The binder covers a surface of fungal glutathione peroxidase made mostly of loops, where exposed aromatic and leucine side chains lie among lysines.

Target sequence: MSSFYDLAPLDKKGEPFPFEQLKGKVVLIVNVASKCGFTPQYTELEKLYKDHKDEGLTIVGFPCNQFGHQEPGNDEEIGQFCQLNFGVTFPILKKIDVNGSEADPVYEFLKSKKSGLLGFKGIKWNFEKFLIDKQGNVIERYSSLTKPSSIESKIEELLKK

Starting minibinder, 63 residues: GVREKVERVLRAATKETAELALMDVFRVFDEHIKEHGPNKDWAELERLLKRAERVLGRKLAGQ

Computed backbone of the complex, before any changes:
């Protein structure tokens, strides 16, 4: 069976980041872009991470250039941008496609589990979020409009299970 | 505007065209908040999209 824990996307250095290491954690997956009007969400994501990482939350950011060409830099520049401008300490992985024939297997898996706004499976814009429980089940998908702070109560619920 | 773009989603002839129109809603909104900052326009978009989901849900239910 293909499971969330069988996935192993690449980190920004091109090395595998096996999701098997995420077993038992609540995971929030976010596609991100540095030139986007939604970048203030990085601050809320970092706060969620800092507040809950010791309880078993991790956040994984996937840079993606498919929406308005708003993530043009290389992986090192993207990681430096996130740290320097927003103090991001959660993993930011290698830039990927999330839609189309070259979409990363992580996003093919996620999209197969949850539809987005208006029932569409495709990722619509930057800062969509997928929430995964401690058993690797995709629980919810949130649009770009959902602020990370509004997800906190659900994260807390899943952390207690 | 954003309202006009949301209406285009509901008017689209195919699912594919509707999905592309929805992406366009987010593109226009992104440019707007980069210029003017987020505020009540964020809540307005949320409200418009919630209404659109209800309308589309009725159509898909075969009513």
């Amino acid at each position: 069976m293909s499971s969330f824990y069988d996935l192993a996307p690449l980190d920004k250095k091109g090395e595998p980041f096996p999701f098997e290491q995420l077993k038992g954690k609540v995971v929030l997956i976010v596609n991100v872009a540095s030139k986007c009007g939604f970048t203030p969400q990085y601050t809320e994501l970092e706060k969620l991470y800092k507040d809950h990482k010791d309880e078993g939350l991790t956040i994984v950011g996937f840079p993606c250039n498919q929406f308005g060409h708003q993530e043009p830099g290389n992986d090192e520049e993207i990681g430096q941008f996130c740290q320097l401008n927003f103090g991001v300490t959660f993993p930011i992985l290698k830039k990927i496609d999330v839609n189309g024939s070259e979409a990363d297997p992580v996003y093919e898996f996620l999209k197969s589990k949850k539809s987005g706004l208006l029932g569409f499976k495709g990722i619509k814009w930057n800062f969509e979020k997928f929430l995964i429980d401690k058993q690797g089940n995709v629980i919810e998908r949130y649009s770009s409009l959902t602020k990370p702070s509004s997800i906190e109560s659900k994260i807390e619920e899943l952390l207690k299970k | 505007g954003v309202r006009e773009k949301v209406e285009r989603v509901l008017r689209a002839a195919t699912k594919e065209t509707a999905e592309l129109a929805l992406m366009d809603v987010f593109r226009v909104f992104d440019e707007h908040i980069k210029e003017h900052g987020p505020n009540k326009d964020w809540a307005e978009l949320e409200r418009l999209l919630k209404r659109a989901e209800r309308v589309l849900g009725r159509k898909l239910a075969g009513q």

The binder's helix 2 runs from target F120, past K124 and W125, to G37 and F38. Its helix 3 lies against target L118, L145 and K147. Every structure and every change in binding here is a computed prediction, unconfirmed by measurement. Each variant is built on the baseline, the best design so far, and compared with it. Swaps always refer to binder residues.

## Variant 1: M23S

M23, on helix 2, rests against target F67 and K124. What M23S is predicted to do to binding is weaken it. Serine only grazes target K124 and W125, so it is probably too short to replace the nonpolar surface that methionine offers F67.

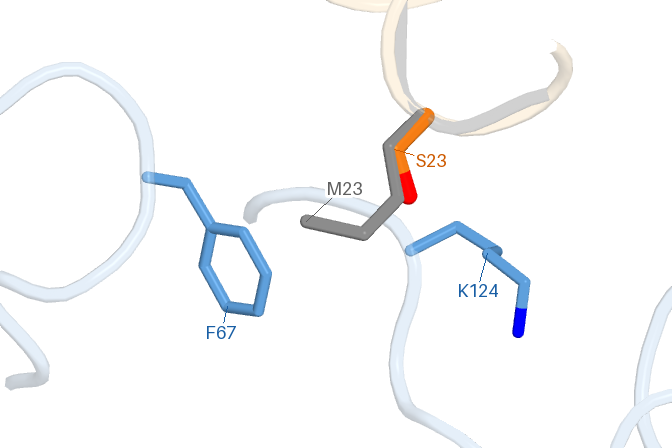
M23S beside target F67 and K124, with the old side chain in gray, the new one in orange and target residues in blue. Dashes in these pictures mark polar contacts in a single prediction; the text counts only contacts that most of the models share.

## Variant 2: R27K/F29L

On helix 2, R27 lies against target W125, and F29 against target F38 and L145. This variant's modelled grip is looser than before. Lysine still meets W125, but leucine reaches only F38, and binder D30 loses its contact with F38. Removing the ring may be the cost, although neither swap is tested alone.

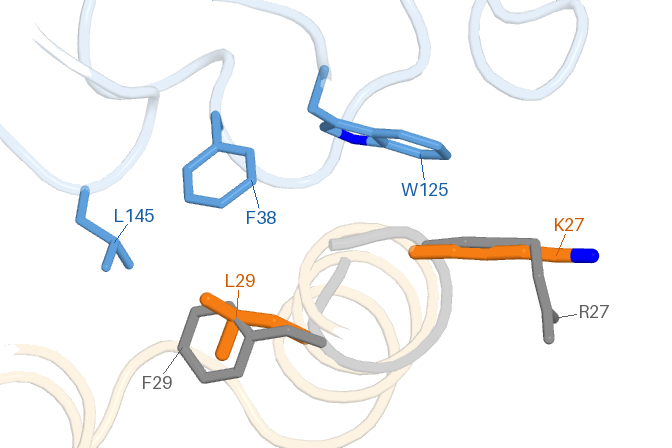
R27K and F29L with target F38, W125 and L145.

## Variant 3: W42Q/L49W

On helix 3, W42 contacts target F38, L145 and K147 and hydrogen-bonds to the L145 backbone, while L49 skims target L117, L118 and L145. The computed verdict on W42Q/L49W is stabilizing for binding, and it becomes the baseline.

Glutamine keeps the backbone bond with less bulk, and W49 settles against L117 and L145. In the binder's loop, P38 now meets target P40 and N39 hydrogen-bonds to target K147. A smaller residue at 42 may let the loop approach, but this pair alone cannot assign the credit.

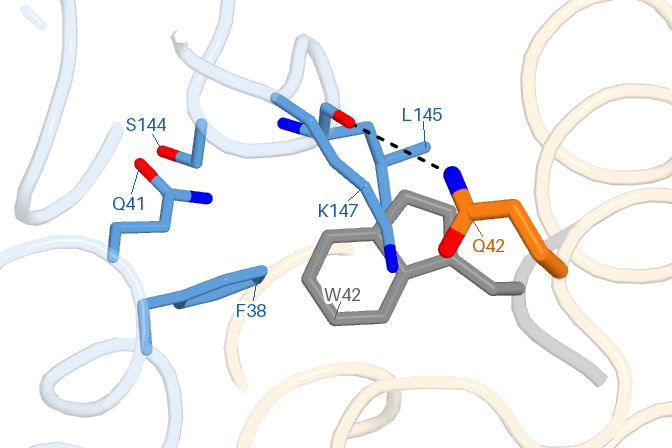
W42Q with target F38, Q41, S144, L145 and K147.

## Variant 4: A18V/R54E

A18, on helix 2, touches target F120, while R54, on helix 3, makes no lasting target contact. Predicted binding with A18V/R54E improves, and both swaps join the baseline. Valine meets the same ring, and E54 stays off the target. Fuller coverage of F120 or the change in charge could help, but the contacts do not settle which.

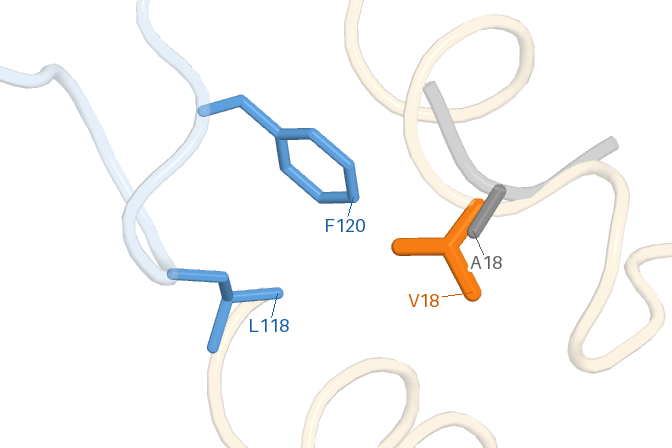
A18V near target L118 and F120.

## Variant 5: N39S/E46A

Loop residue N39 hydrogen-bonds to target K147, and E46, on helix 3, brushes target L145. In the model, N39S/E46A is likely a setback. Serine loses the bond, alanine remains at the edge of L145, and binder Q42 comes off K147. A looser hold around that lysine could explain the result, with either swap responsible.

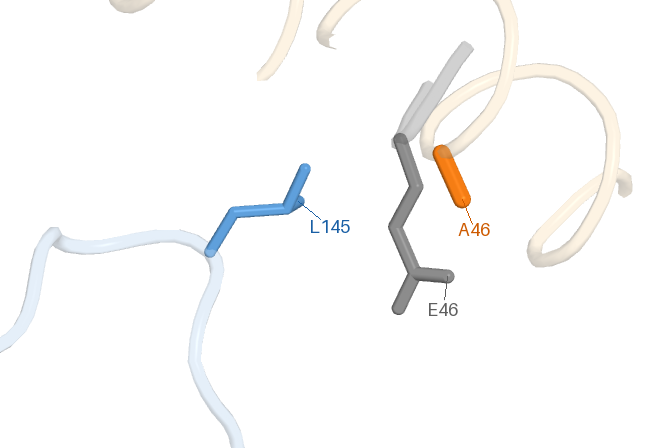
E46A beside target L145.

## Variant 6: F29M/P38E

F29 now leans on target L145, while P38 touches target P40 and bonds through its backbone to target K147. The computed binding call for F29M/P38E is a loss. Methionine still reaches L145, but E38 leaves the target and binder N39 loses its bond to K147. Both the loop change and the missing ring at 29 are plausible causes.

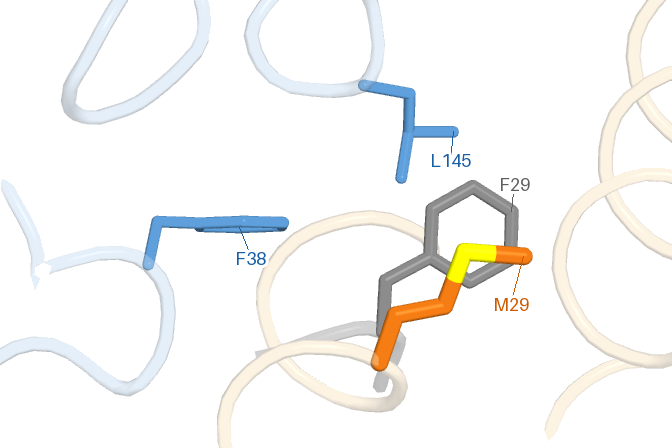
F29M with target F38 and L145.

## Variant 7: E19K/L56Q

E19, on helix 2, lies against target F120 and forms a salt bridge with target K124. L56, on helix 3, just reaches target L118. The swaps are predicted to weaken binding greatly. K19 keeps only F120, while Q56 remains a glancing contact. The likeliest cause is the charge reversal, which breaks the bridge and puts a positive group near K124.

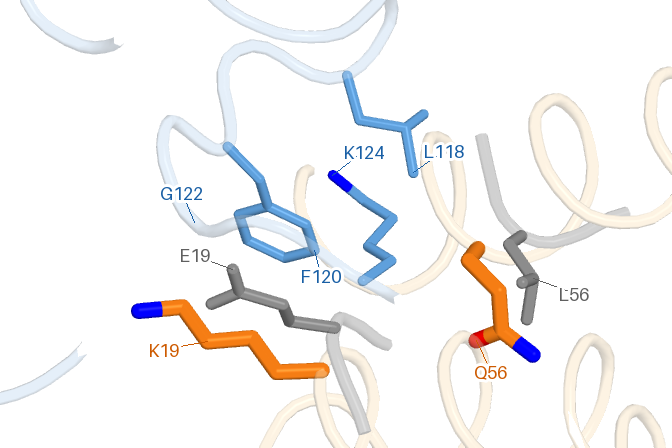
E19K and L56Q with target L118, F120, G122 and K124.

## Variant 8: E19Q/F26Y

E19 pairs with target K124, and F26, midway along helix 2, sits among target K124, W125, S144 and L145. The variant's predicted grip is far looser than before.

Glutamine replaces the salt bridge with a hydrogen bond, and tyrosine bonds to target S143 but leaves L145. New hydrogen bonds need not pay for a lost charge pair, or for stripping water from a hydroxyl. Either cost may apply here.

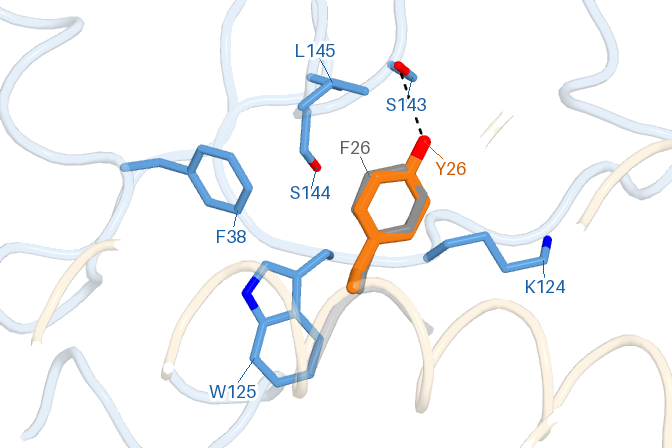
F26Y among target F38, K124, W125, S143, S144 and L145.

## Variant 9: W49L

W49 contacts target L117 and L145, and this swap restores the starting leucine. The modelled verdict is stabilizing for binding, so W49L enters the baseline.

Leucine holds both contacts, while binder F26 regains target L117 and binder D30 closes against target C36 and F38. The smaller side chain probably lets helix 2 seat better. The result also points to W42Q as the useful half of variant 3.

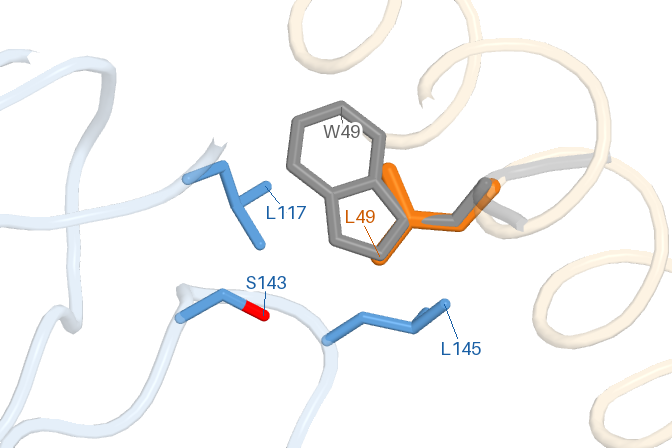
W49L with target L117, S143 and L145.

## Variant 10: P38G

P38 rests on target P40 and makes a backbone hydrogen bond to target K147. Predicted binding with P38G holds, and the baseline keeps its proline. Glycine has no stable target contact, and the bond from binder N39 to K147 also goes. These loop contacts therefore seem to contribute little, which shifts suspicion in variant 6 toward F29M or the added glutamate.

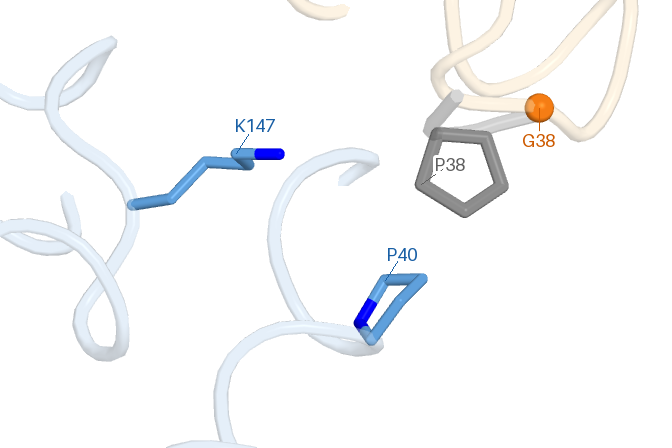
P38G near target P40 and K147.

## Variant 11: L22Y/L60F

L22, on helix 2, nestles among target L117, F120 and K124, and L60, on helix 3, also meets F120. By prediction, L22Y/L60F is likely a setback. F60 stays on F120, but Y22 loses it, and binder L49 comes away from L117. One or both rings may be too bulky for this nonpolar patch.

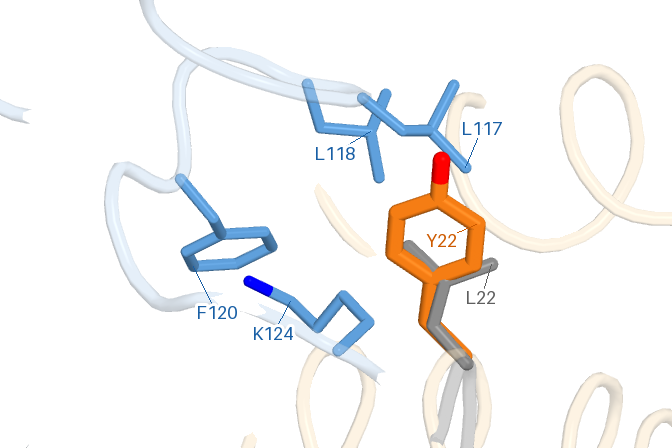
L22Y with target L117, L118, F120 and K124.

## Variant 12: E19Q/L49F

E19 bridges to target K124, and L49 lies on target L117 and L145. The predicted call for E19Q/L49F is a loss of binding. Both new residues keep those neighbors, but the salt bridge disappears, and binder Q42 and E46 lose their holds on L145. Neutralizing position 19 is a likely cost, and a ring at 49 may add to it, as tryptophan appears to.

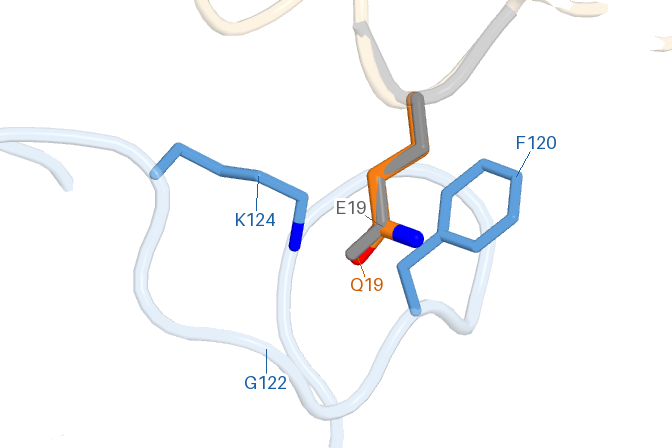
E19Q with target F120, G122 and K124.

## Variant 13: E19V/K34T

E19 contacts target F120 and K124. Farther along helix 2, K34 lies over target C36 and G37 and hydrogen-bonds to the backbone of target K35. The expected effect of E19V/K34T is to weaken binding. Valine keeps both neighbors but cannot form a salt bridge, and threonine only skims G37. This again suggests that position 19 needs its charge, though K34T may contribute.

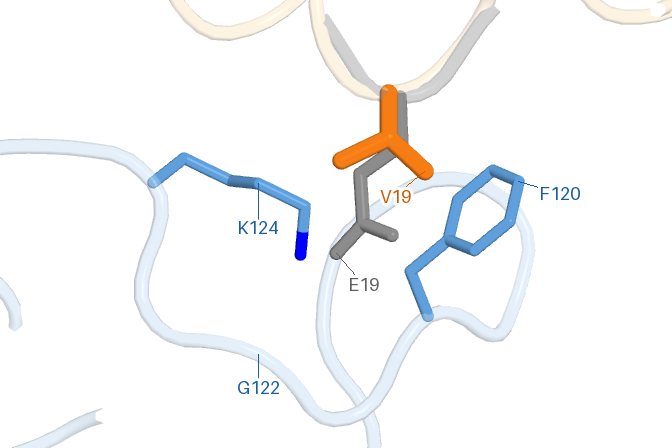
E19V with target F120, G122 and K124.

## Variant 14: I33L/N39G

I33, on helix 2, touches target F38, and N39 bonds to target K147. The computed grip is about as tight as before, so the baseline stands. Leucine covers target G37 as well as F38, while glycine gives up the bond. Unless the swaps offset each other, that bond is dispensable, which leaves E46A or the serine itself as the suspect in variant 5.

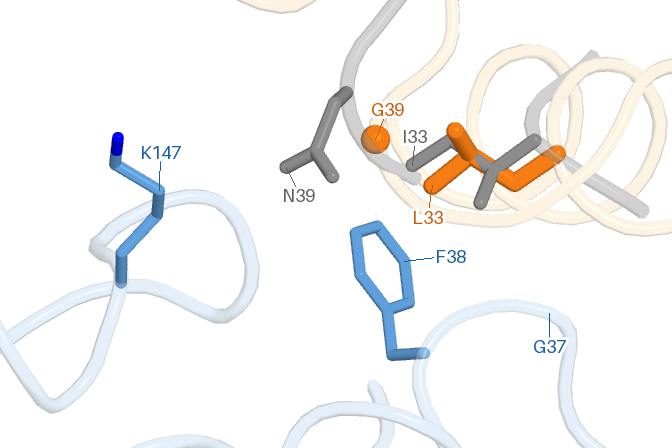
I33L and N39G with target G37, F38 and K147.

## Variant 15: I33L/E53Q

I33 sits on target F38, and E53, on helix 3, on target L117. The predicted verdict is neutral for binding, and neither swap is kept. Leucine again adds target G37, and glutamine stays on L117. That contact probably relies on the carbon stem shared by glutamate and glutamine.

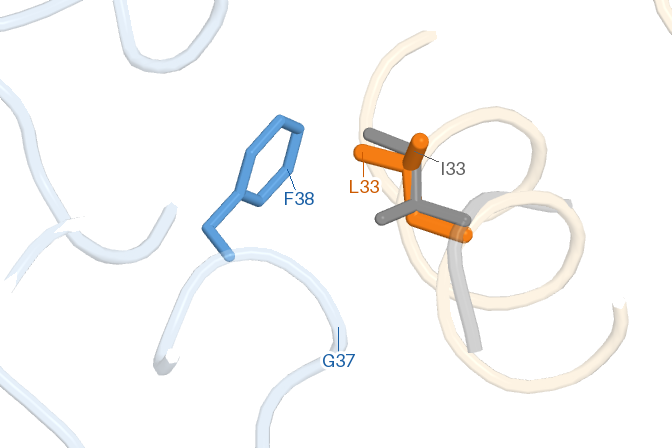
I33L beside target G37 and F38.

## Variant 16: R27M/K34G

R27 lies along target W125, and K34 engages the target loop from K35 to G37. Modelled binding with R27M/K34G holds, leaving the baseline unchanged. Methionine keeps W125, while glycine loses the backbone bond and hardly reaches G37. Neither positive charge seems essential, which makes F29L and E19V the likelier causes in variants 2 and 13.

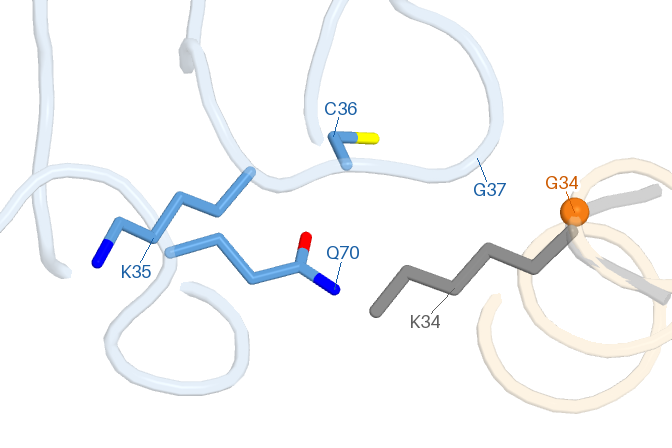
K34G with target K35, C36, G37 and Q70.

## Variant 17: V18Y/L60V

V18 and L60 both touch target F120, from different helices. In the model, V18Y/L60V is likely a setback. Tyrosine remains on F120, but the shorter V60 falls out of contact. Lost reach at 60 or excess bulk at 18 could account for it.

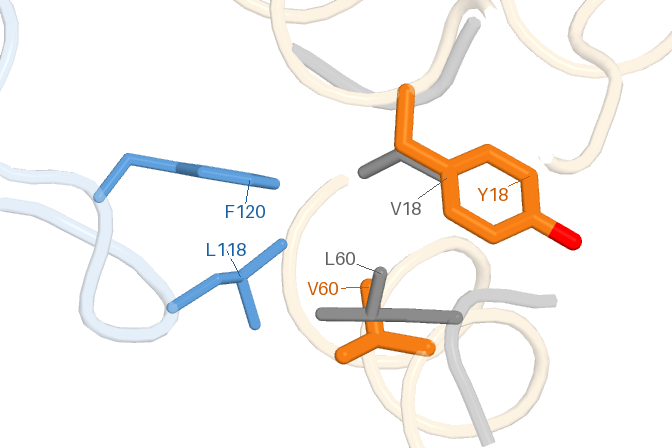
V18Y and L60V near target L118 and F120.

## What this target wants from a binder

The best design is variant 9, which carries A18V/W42Q/R54E relative to the start. It is predicted to bind far better than the starting design, and its interface is modelled with confidence.

Final sequence: GVREKVERVLRAATKETVELALMDVFRVFDEHIKEHGPNKDQAELERLLKRAEEVLGRKLAGQ

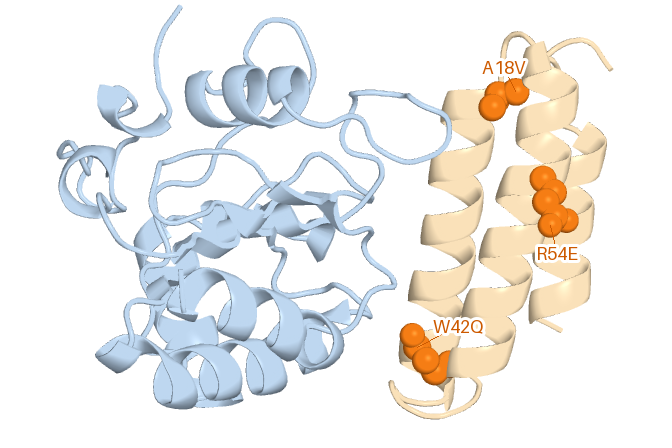
The final complex, with the target in pale blue, the binder in pale orange and the side chains changed by A18V/W42Q/R54E as orange spheres.

The predictions favor an interface carried by the binder's helix 2. The clearest preference is for glutamate at 19, opposite target K124: every variant that replaces it fares worse, though always alongside a second swap. They also favor a long nonpolar side chain at 23 for target F67 and, less certainly, phenylalanines at 26 and 29. Binder D30 hydrogen-bonds to target G37, Q70 and W125, but its importance is untested.

Around target L117, F120 and L145, the predictions favor moderate aliphatic side chains, with valine at binder position 18 and leucines at 22, 49 and 60. At 42, glutamine appears to suit the backbone of target L145 better than tryptophan does. Binder positions 27, 33, 34, 38, 39 and 53 tolerate at least some change, in places even the loss of a hydrogen bond.

The models argue against removing or reversing the charge at 19, shortening 23 to serine and placing tryptophan at 49. On the weaker evidence of paired swaps, they also discourage tyrosine at 26 and new aromatic bulk around target F120.